Reading a nanobody's interface with TusC, replacement by replacement

The target is the sulfurtransferase complex subunit TusC from Methylococcaceae: MIKNFLFVMSQAPHDGAGVQETLDIILTTAAFDQSVSLLFLDDGVLQLHQRQQSEKVGLKDTAAIFQALQIYDVHEYFVESESLQHRGLKPGNLILPVQEVYRKDINALMRRFDRVISA

The starting binder is a nanobody, numbered sequentially along its chain: QVQLVESGGGLVQAGDSLRLSCAASGRITSISDIAWFRQAPGKEREFVAAIDLRDGSTYYADSVRGRFTISKDNAKNTVNLRMNSLKSEDTAIYYCAAVNFVPDYERGRASGYKYWGQGTQVTVSS

Predicted structure:
């Protein structure tokens, strides 16, 4: 039976290790034929900003991260609108094609999933 | 990443039936809702019907309830709007719209939808 997983990304990037560990868990879950979606909240939206990723941590480039998600069939990405606004980020400047969701609707979004995992 | 193409519009007489189809392509596996909206000349775009692709629930504007039926055809990846007992006030450009997530209170609003087709004209003459 396929489970729908939502990974909630709420922490800013660290020195790169935390982001890679979270990505590994996401891809492993997807590799076992589970449906995986991502939701970015609070400082987690900073993981989507290409300049922030490059400056903080010698991470793999943006294209490699996006390609890995695509290969493992992870295509659904949500972001809290207010989290972007508070940090001066715009959807067009992000490394993933996200759908914005208002803060008041985040609980309704989360309820659509069988498992919600804080990462 | 999602493309929507409407078809089936045309000129019909009041009382006739017509079937519109919305063909979806691209990243369609994550689409949760597909809806039909319409826009008559000089009026704002208004909600007609929606279907929740995950559980099959359907929703209708009061002006079309009982006359129109929205349904999905999984084999063809289309959503259809069967319109019976057409009236002159049904004359409009009909648009297909889609989104990955819409809360209940936004389902009847154009702002709840991300992807839109080009529209198909339906003209009902008396």

Every structure and effect described here is a prediction, with no binding measurements behind it.

What happens when Y105E puts glutamate in place of a tyrosine in the binder's CDR3 loop? Result: the mutant ranks lower than the starting design, which remains the running best. Tyr105 lies against the target's Lys104 and Asp105 and hydrogen-bonds to the latter. With glutamate, the binder has no reliably predicted placement. Losing the ring while bringing a negative charge near the target's aspartate may be the cause.

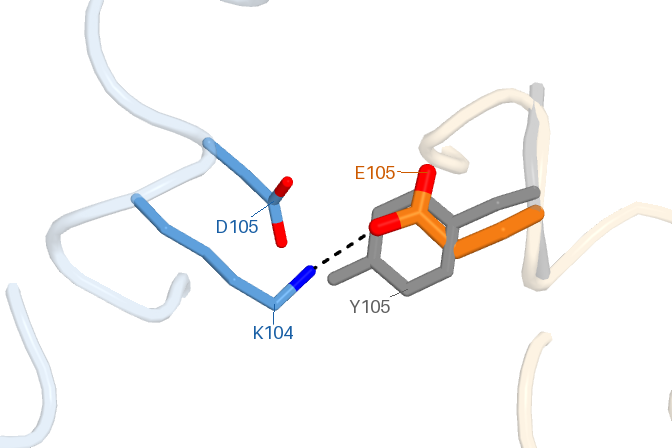
Y105E beside the target's Lys104 and Asp105, with the old side chain in gray, the new one in orange and target residues in blue. Throughout, dashed lines are the polar contacts of just the one model drawn; only those that persist from model to model count as bonds in the text.

How does R27L, which swaps a charged side chain for a hydrophobic one in CDR1, compare? Result: the ranking is about the same, and the starting design stays. Arg27 rests against the target's His75 and hydrogen-bonds to it. Leucine keeps the packing but cannot make the bond, which suggests that this bond contributes little here.

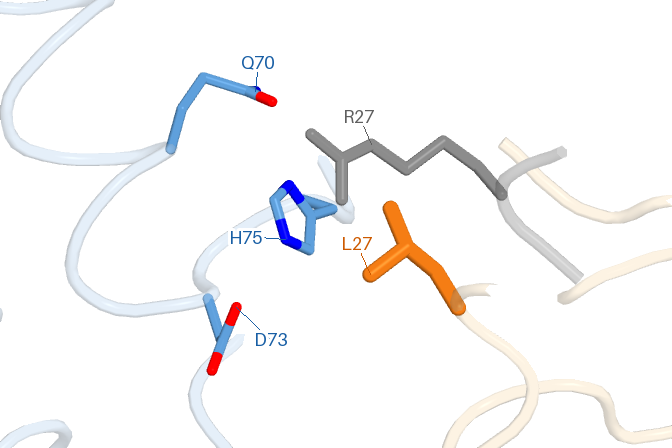
R27L with the target's Gln70, Asp73 and His75.

What does the large tryptophan ring of N100W do in CDR3? Result: it is expected to hurt, so it is dropped. Asn100 only grazes the target's Glu76, Phe78 and Gln99, and with tryptophan the model cannot settle on a bound arrangement. The ring may be too bulky for the space, though there are no dependable contacts to confirm that.

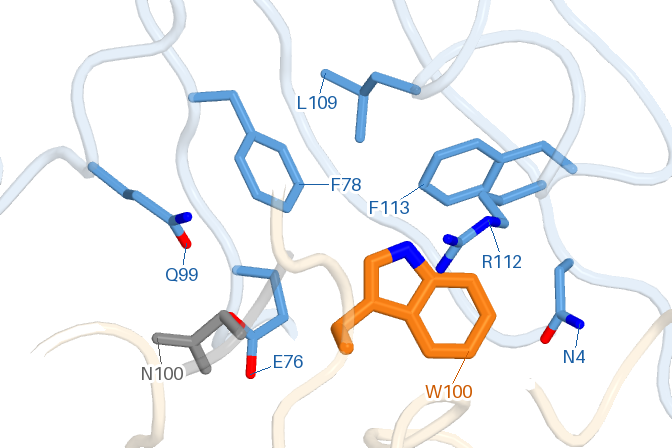
N100W with nearby target residues, including Glu76, Phe78, Gln99 and Phe113.

What follows from making a CDR1 position polar with I31N? Result: this mutant ranks higher and becomes the running best. Ile31 has no lasting contact with the target, whereas asparagine sits against the target's Glu76 and hydrogen-bonds to it. An amide can donate a hydrogen bond to a carboxylate, which isoleucine cannot, and that probably contributes. The binder's Thr29 also gains a bond to Glu76 and its Asn100 settles against the target's Phe78, while its Phe101 loses touch with the target's Asp105.

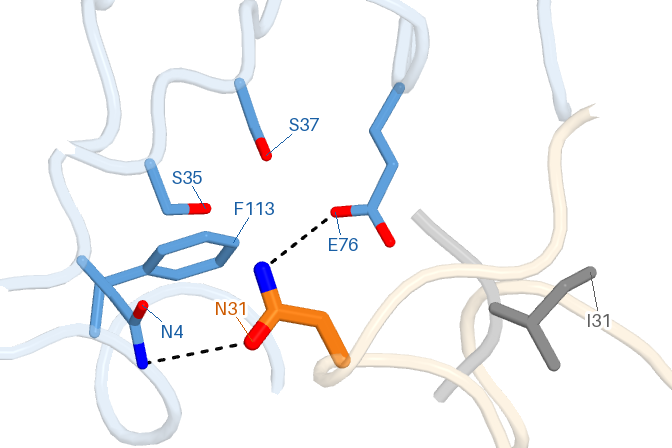
I31N, with the old binder laid onto the new pose, near the target's Asn4, Ser35, Ser37, Glu76 and Phe113.

What if F101L exchanges an aromatic ring in CDR3 for a smaller, branched side chain? Result: it is expected to hurt badly and is not kept. Phe101 nestles among the target's Phe78, Val101, Ala108, Leu109 and Arg112, with its backbone hydrogen-bonded to the target's Gln99. The leucine mutant yields no trustworthy complex. Hydrophobic character alone seems insufficient for this largely nonpolar pocket.

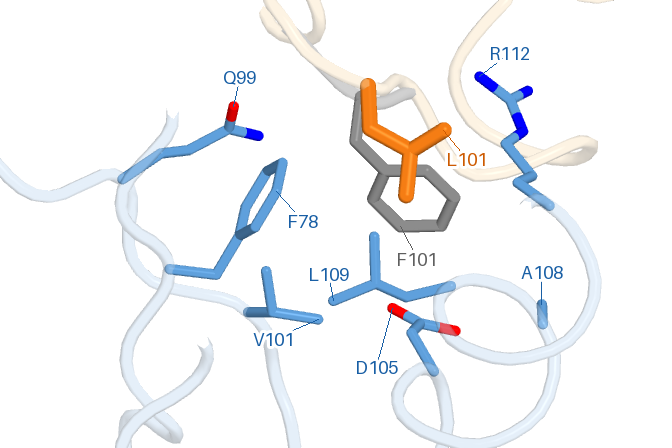
F101L, laid onto the earlier design's pose, among target residues including Phe78, Val101, Ala108, Leu109 and Arg112.

How does the binder fare with N100L, a hydrophobic side chain of about asparagine's size? Result: it ranks far higher, and Leu100 joins Asn31 in the running best. Asn100 touches the target's Phe78 and bonds through its backbone to Gln99. Leucine packs against the target's Glu76, Phe78 and Phe113, and its backbone bonds to Arg112 instead. The phenylalanines plausibly suit a compact nonpolar neighbor better than either an amide or a bulky tryptophan.

The whole binder shifts as well. Its Ser30 hydrogen-bonds to the target's Asn4, and its Asn31 leans on Asn4 and bonds to the target's Arg112 backbone. Meanwhile the binder's Arg27 stops packing against the target's His75, and Thr29 and Asn31 give up contacts with Glu76. The gain may therefore owe something to the new seating too.

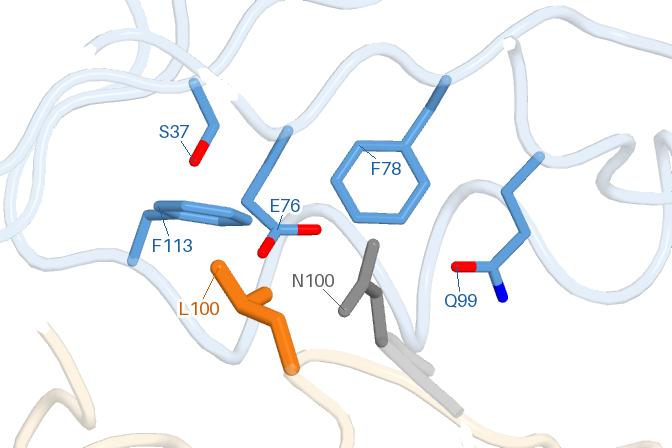
N100L with the target's Ser37, Glu76, Phe78, Gln99 and Phe113.

What does F101L do now that Leu100 sits beside it? Result: the mutant ranks far lower, leaving the running best as it is. Phe101 occupies the same pocket, once more touching the target's Asp105, and leucine again leaves the binder's placement uncertain. The hydrophobic neighbor apparently cannot make up for the missing ring.

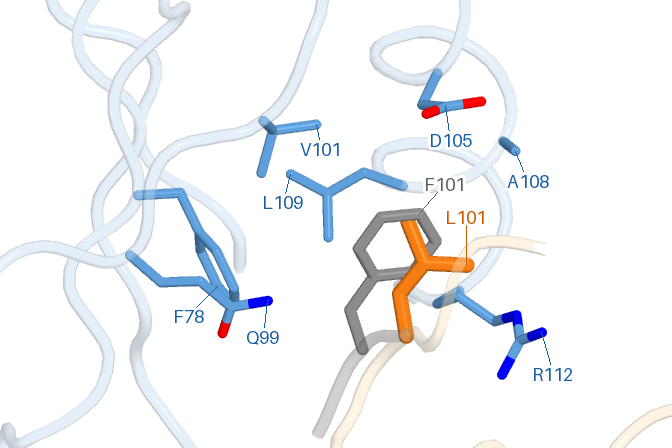
F101L with target residues including Phe78, Val101, Asp105, Leu109 and Arg112.

What comes of adding a small polar side chain to CDR3 with G108S? Result: the ranking hardly moves, and glycine is retained. Neither residue makes steady contact with the target, so serine's hydroxyl has no regular partner there.

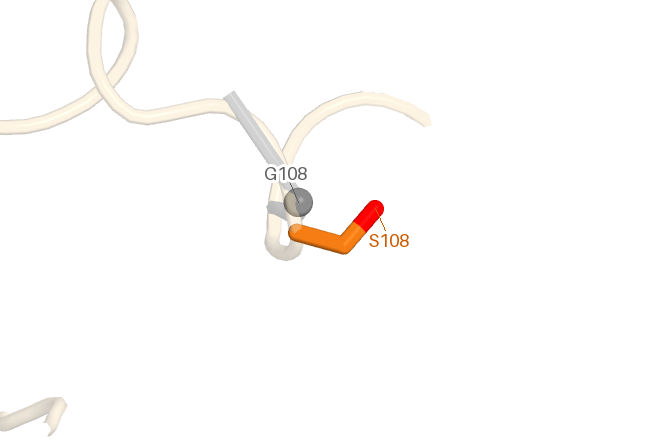
G108S in the binder, with no target residue close enough to be drawn.

How does L100F, which offers an aromatic ring to the target's phenylalanines, perform? Result: it is expected to hurt, so leucine stays. Phenylalanine still meets the target's Glu76 and Phe78 but loses leucine's contact with Phe113 and its backbone bond to Arg112. The binder's Asn31 also releases the target's Arg112 backbone, and the binder's Lys114 loses its links to the target's His75 and Glu76. New CDR1 contacts with the target's His75, Glu76 and Asn4 do not appear to compensate. The larger ring may nudge the binder out of position.

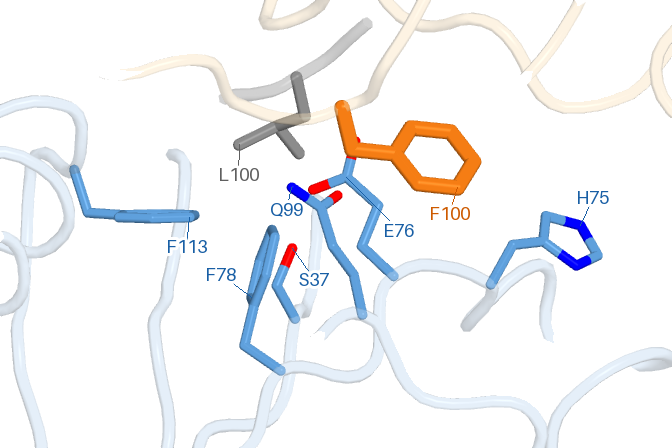
L100F with target residues including His75, Glu76, Phe78 and Phe113.

What is the effect of Y105D, a short acidic side chain in place of the CDR3 tyrosine? Result: it is expected to make little difference and is not carried forward. Tyrosine's packing against the target's Lys104 and Asp105, and its hydrogen bond to Asp105, give way to a salt bridge with Lys104. This looks like an even trade, so neither losing the ring nor adding a negative charge is always harmful. Glutamate was tried in an earlier design, and either its length or that setting could explain why it fared differently.

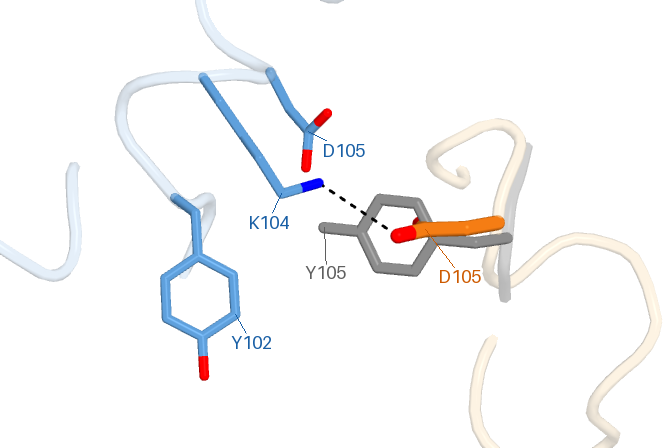
Y105D with the target's Tyr102, Lys104 and Asp105.

What if F101Y keeps the ring and adds a hydroxyl? Result: this replacement is expected to hurt greatly, and Phe101 remains. Tyrosine preserves the backbone bond to the target's Gln99 and the packing with Ala108, Leu109 and Arg112, but no longer touches Phe78, Val101 or Asp105. The binder's Ser30 and Asn31 lose contacts with the target's Asn4, and its Pro103 leaves Asp105, although its Tyr105 reaches the target's Tyr102. The pocket seems to fit phenylalanine closely, with little room for a polar tip.

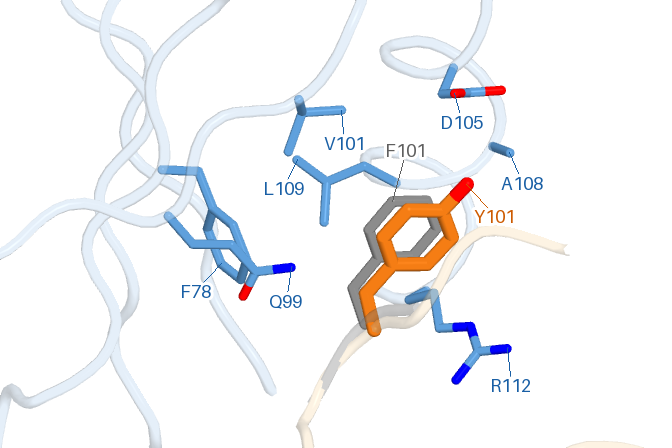
F101Y with target residues including Phe78, Gln99, Val101, Ala108, Leu109 and Arg112.

How does reversing a CDR1 charge with R27E play out? Result: the mutant ranks lower and is set aside. In the current pose, Arg27 packs against the target's Asp73, forms a salt bridge with it and bonds to the target's Gln34 backbone. Glutamate loses these and places a negative charge near Asp73, while the binder's Ser30 loses its bond to the target's Asn4. Since uncharged leucine was tolerated in the earlier pose, repulsion may matter more than the lost positive charge.

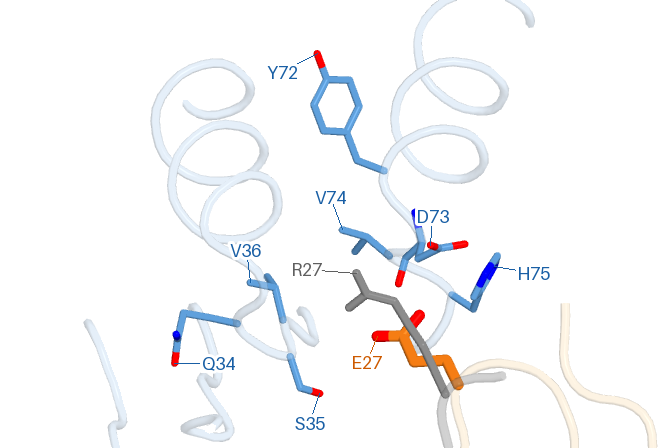
R27E with target residues including Gln34, Ser35, Asp73 and His75.

What happens when S32Y extends a short CDR1 side chain into a tyrosine? Result: it is expected to help, and the running best now carries Asn31, Tyr32 and Leu100. Ser32 merely brushes the target's Arg112. Tyrosine reaches the target's Glu76, lying against it and hydrogen-bonding to it, and the binder's Thr29 gains a bond to the target's Asn4. A long side chain offering both a flat surface and a hydrogen-bond donor appears well suited to this glutamate.

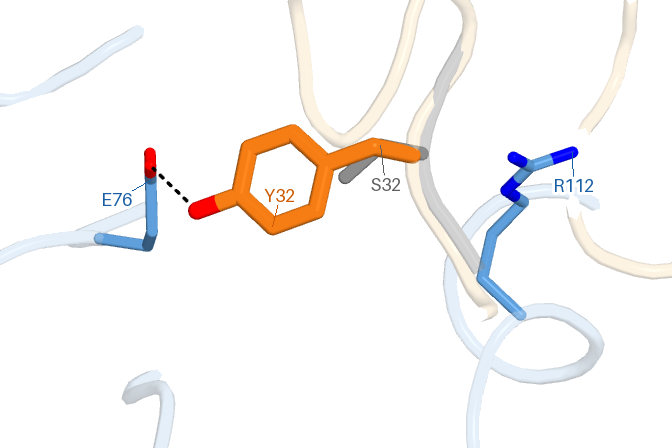
S32Y with the target's Glu76 and Arg112.

How does R27K, one basic residue for another, compare? Result: the two designs rank about level, so arginine stays. Arg27 now forms salt bridges with the target's Asp33 and Asp73 and packs against Asp73. Lysine instead bonds to the target's Gln34 backbone and rests on Ser35. Those salt bridges look dispensable, as they can be exchanged without a clear cost.

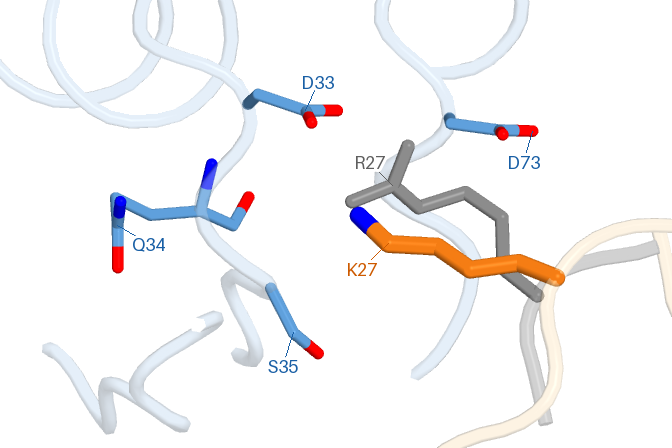
R27K with the target's Asp33, Gln34, Ser35 and Asp73.

What does F101L do in a design that includes Tyr32? Result: it ranks far below the running best and is discarded. This time the contacts can be read. Leucine touches only the target's Leu109 and Arg112, losing Phe78, Val101, Asp105 and Ala108 along with the backbone bond to Gln99. It probably cannot span the pocket as the ring does.

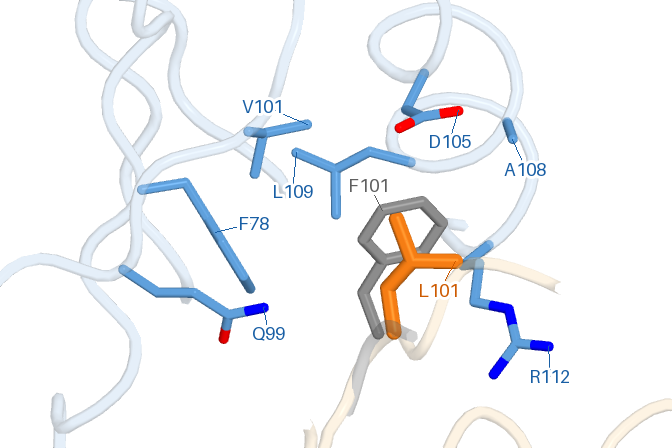
F101L with target residues including Phe78, Gln99, Val101, Ala108, Leu109 and Arg112.

And what of L100F with Tyr32 in place? Result: the replacement is expected to hurt, and Leu100 is kept. Phenylalanine matches leucine's packing with the target's Glu76, Phe78 and Phe113 and its backbone bond to Arg112, so the local contacts do not explain the drop. In CDR1, Thr29 loses its bond to the target's Asn4, and Asn31 trades packing on Asn4 and a bond to the Arg112 backbone for a bond to Asn4. The binder's Arg27 returns to the target's His75. Both phenylalanine mutants break Asn31's bond to that backbone, hinting that bulk here disturbs the neighboring loop.

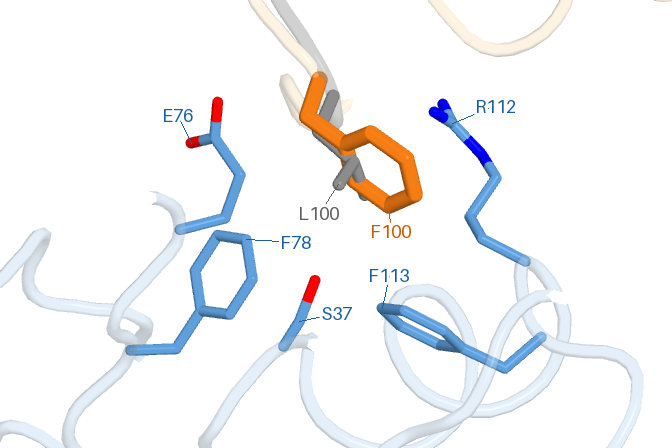
L100F with the target's Ser37, Glu76, Phe78, Arg112 and Phe113.

What does removing a CDR1 side chain with S30G change? Result: the ranking is essentially unaffected, and serine stays. By now Ser30 only skims the target's Asn4, and glycine has no regular target contact, so there seems to be little to lose.

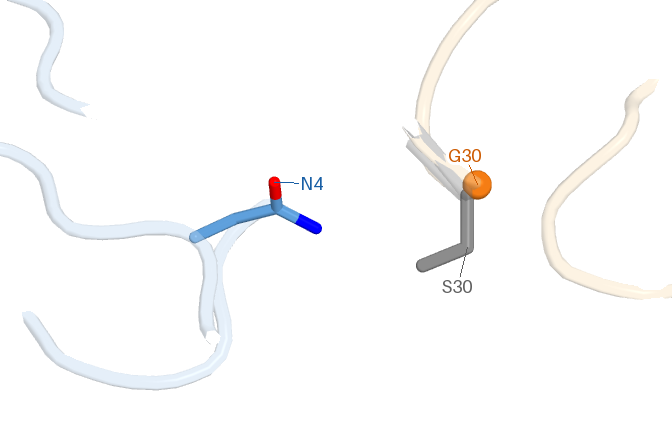
S30G beside the target's Asn4.

The best design overall combines I31N, S32Y and N100L. It ranks far higher than the start, and its interface is predicted with confidence. Its sequence is: QVQLVESGGGLVQAGDSLRLSCAASGRITSNYDIAWFRQAPGKEREFVAAIDLRDGSTYYADSVRGRFTISKDNAKNTVNLRMNSLKSEDTAIYYCAAVLFVPDYERGRASGYKYWGQGTQVTVSS

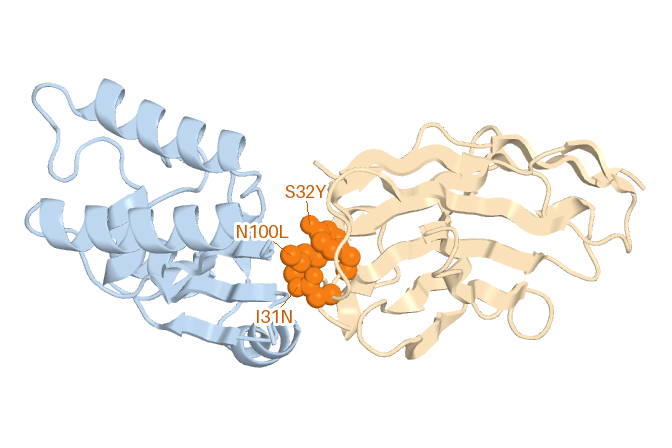
The whole final complex, with the target in pale blue, the binder in pale orange and the side chains that differ from the start as orange spheres.

For this target, the predictions favor a hydrophobic pair in CDR3. Binder position 101 calls for phenylalanine in the pocket lined by the target's Phe78, Val101, Ala108, Leu109 and Arg112, where leucine and tyrosine both rank far lower. Position 100 does best with a compact leucine against the target's Phe78 and Phe113, ahead of polar asparagine and the larger aromatic rings.

Around this pair, the predictions favor hydrogen-bonding side chains in CDR1: asparagine at 31, by the target's Asn4 and Arg112 backbone, and tyrosine at 32, reaching Glu76. The binder's Asp33 and Asp52 also form modelled salt bridges with the target's Arg112, though no mutant tests them. Binder positions 30 and 108 tolerate the small changes tried, and 105 accepts tyrosine or aspartate, although glutamate ranks lower in the starting design. Position 27 takes arginine or lysine, but an acidic side chain there, next to the target's Asp73, is expected to hurt.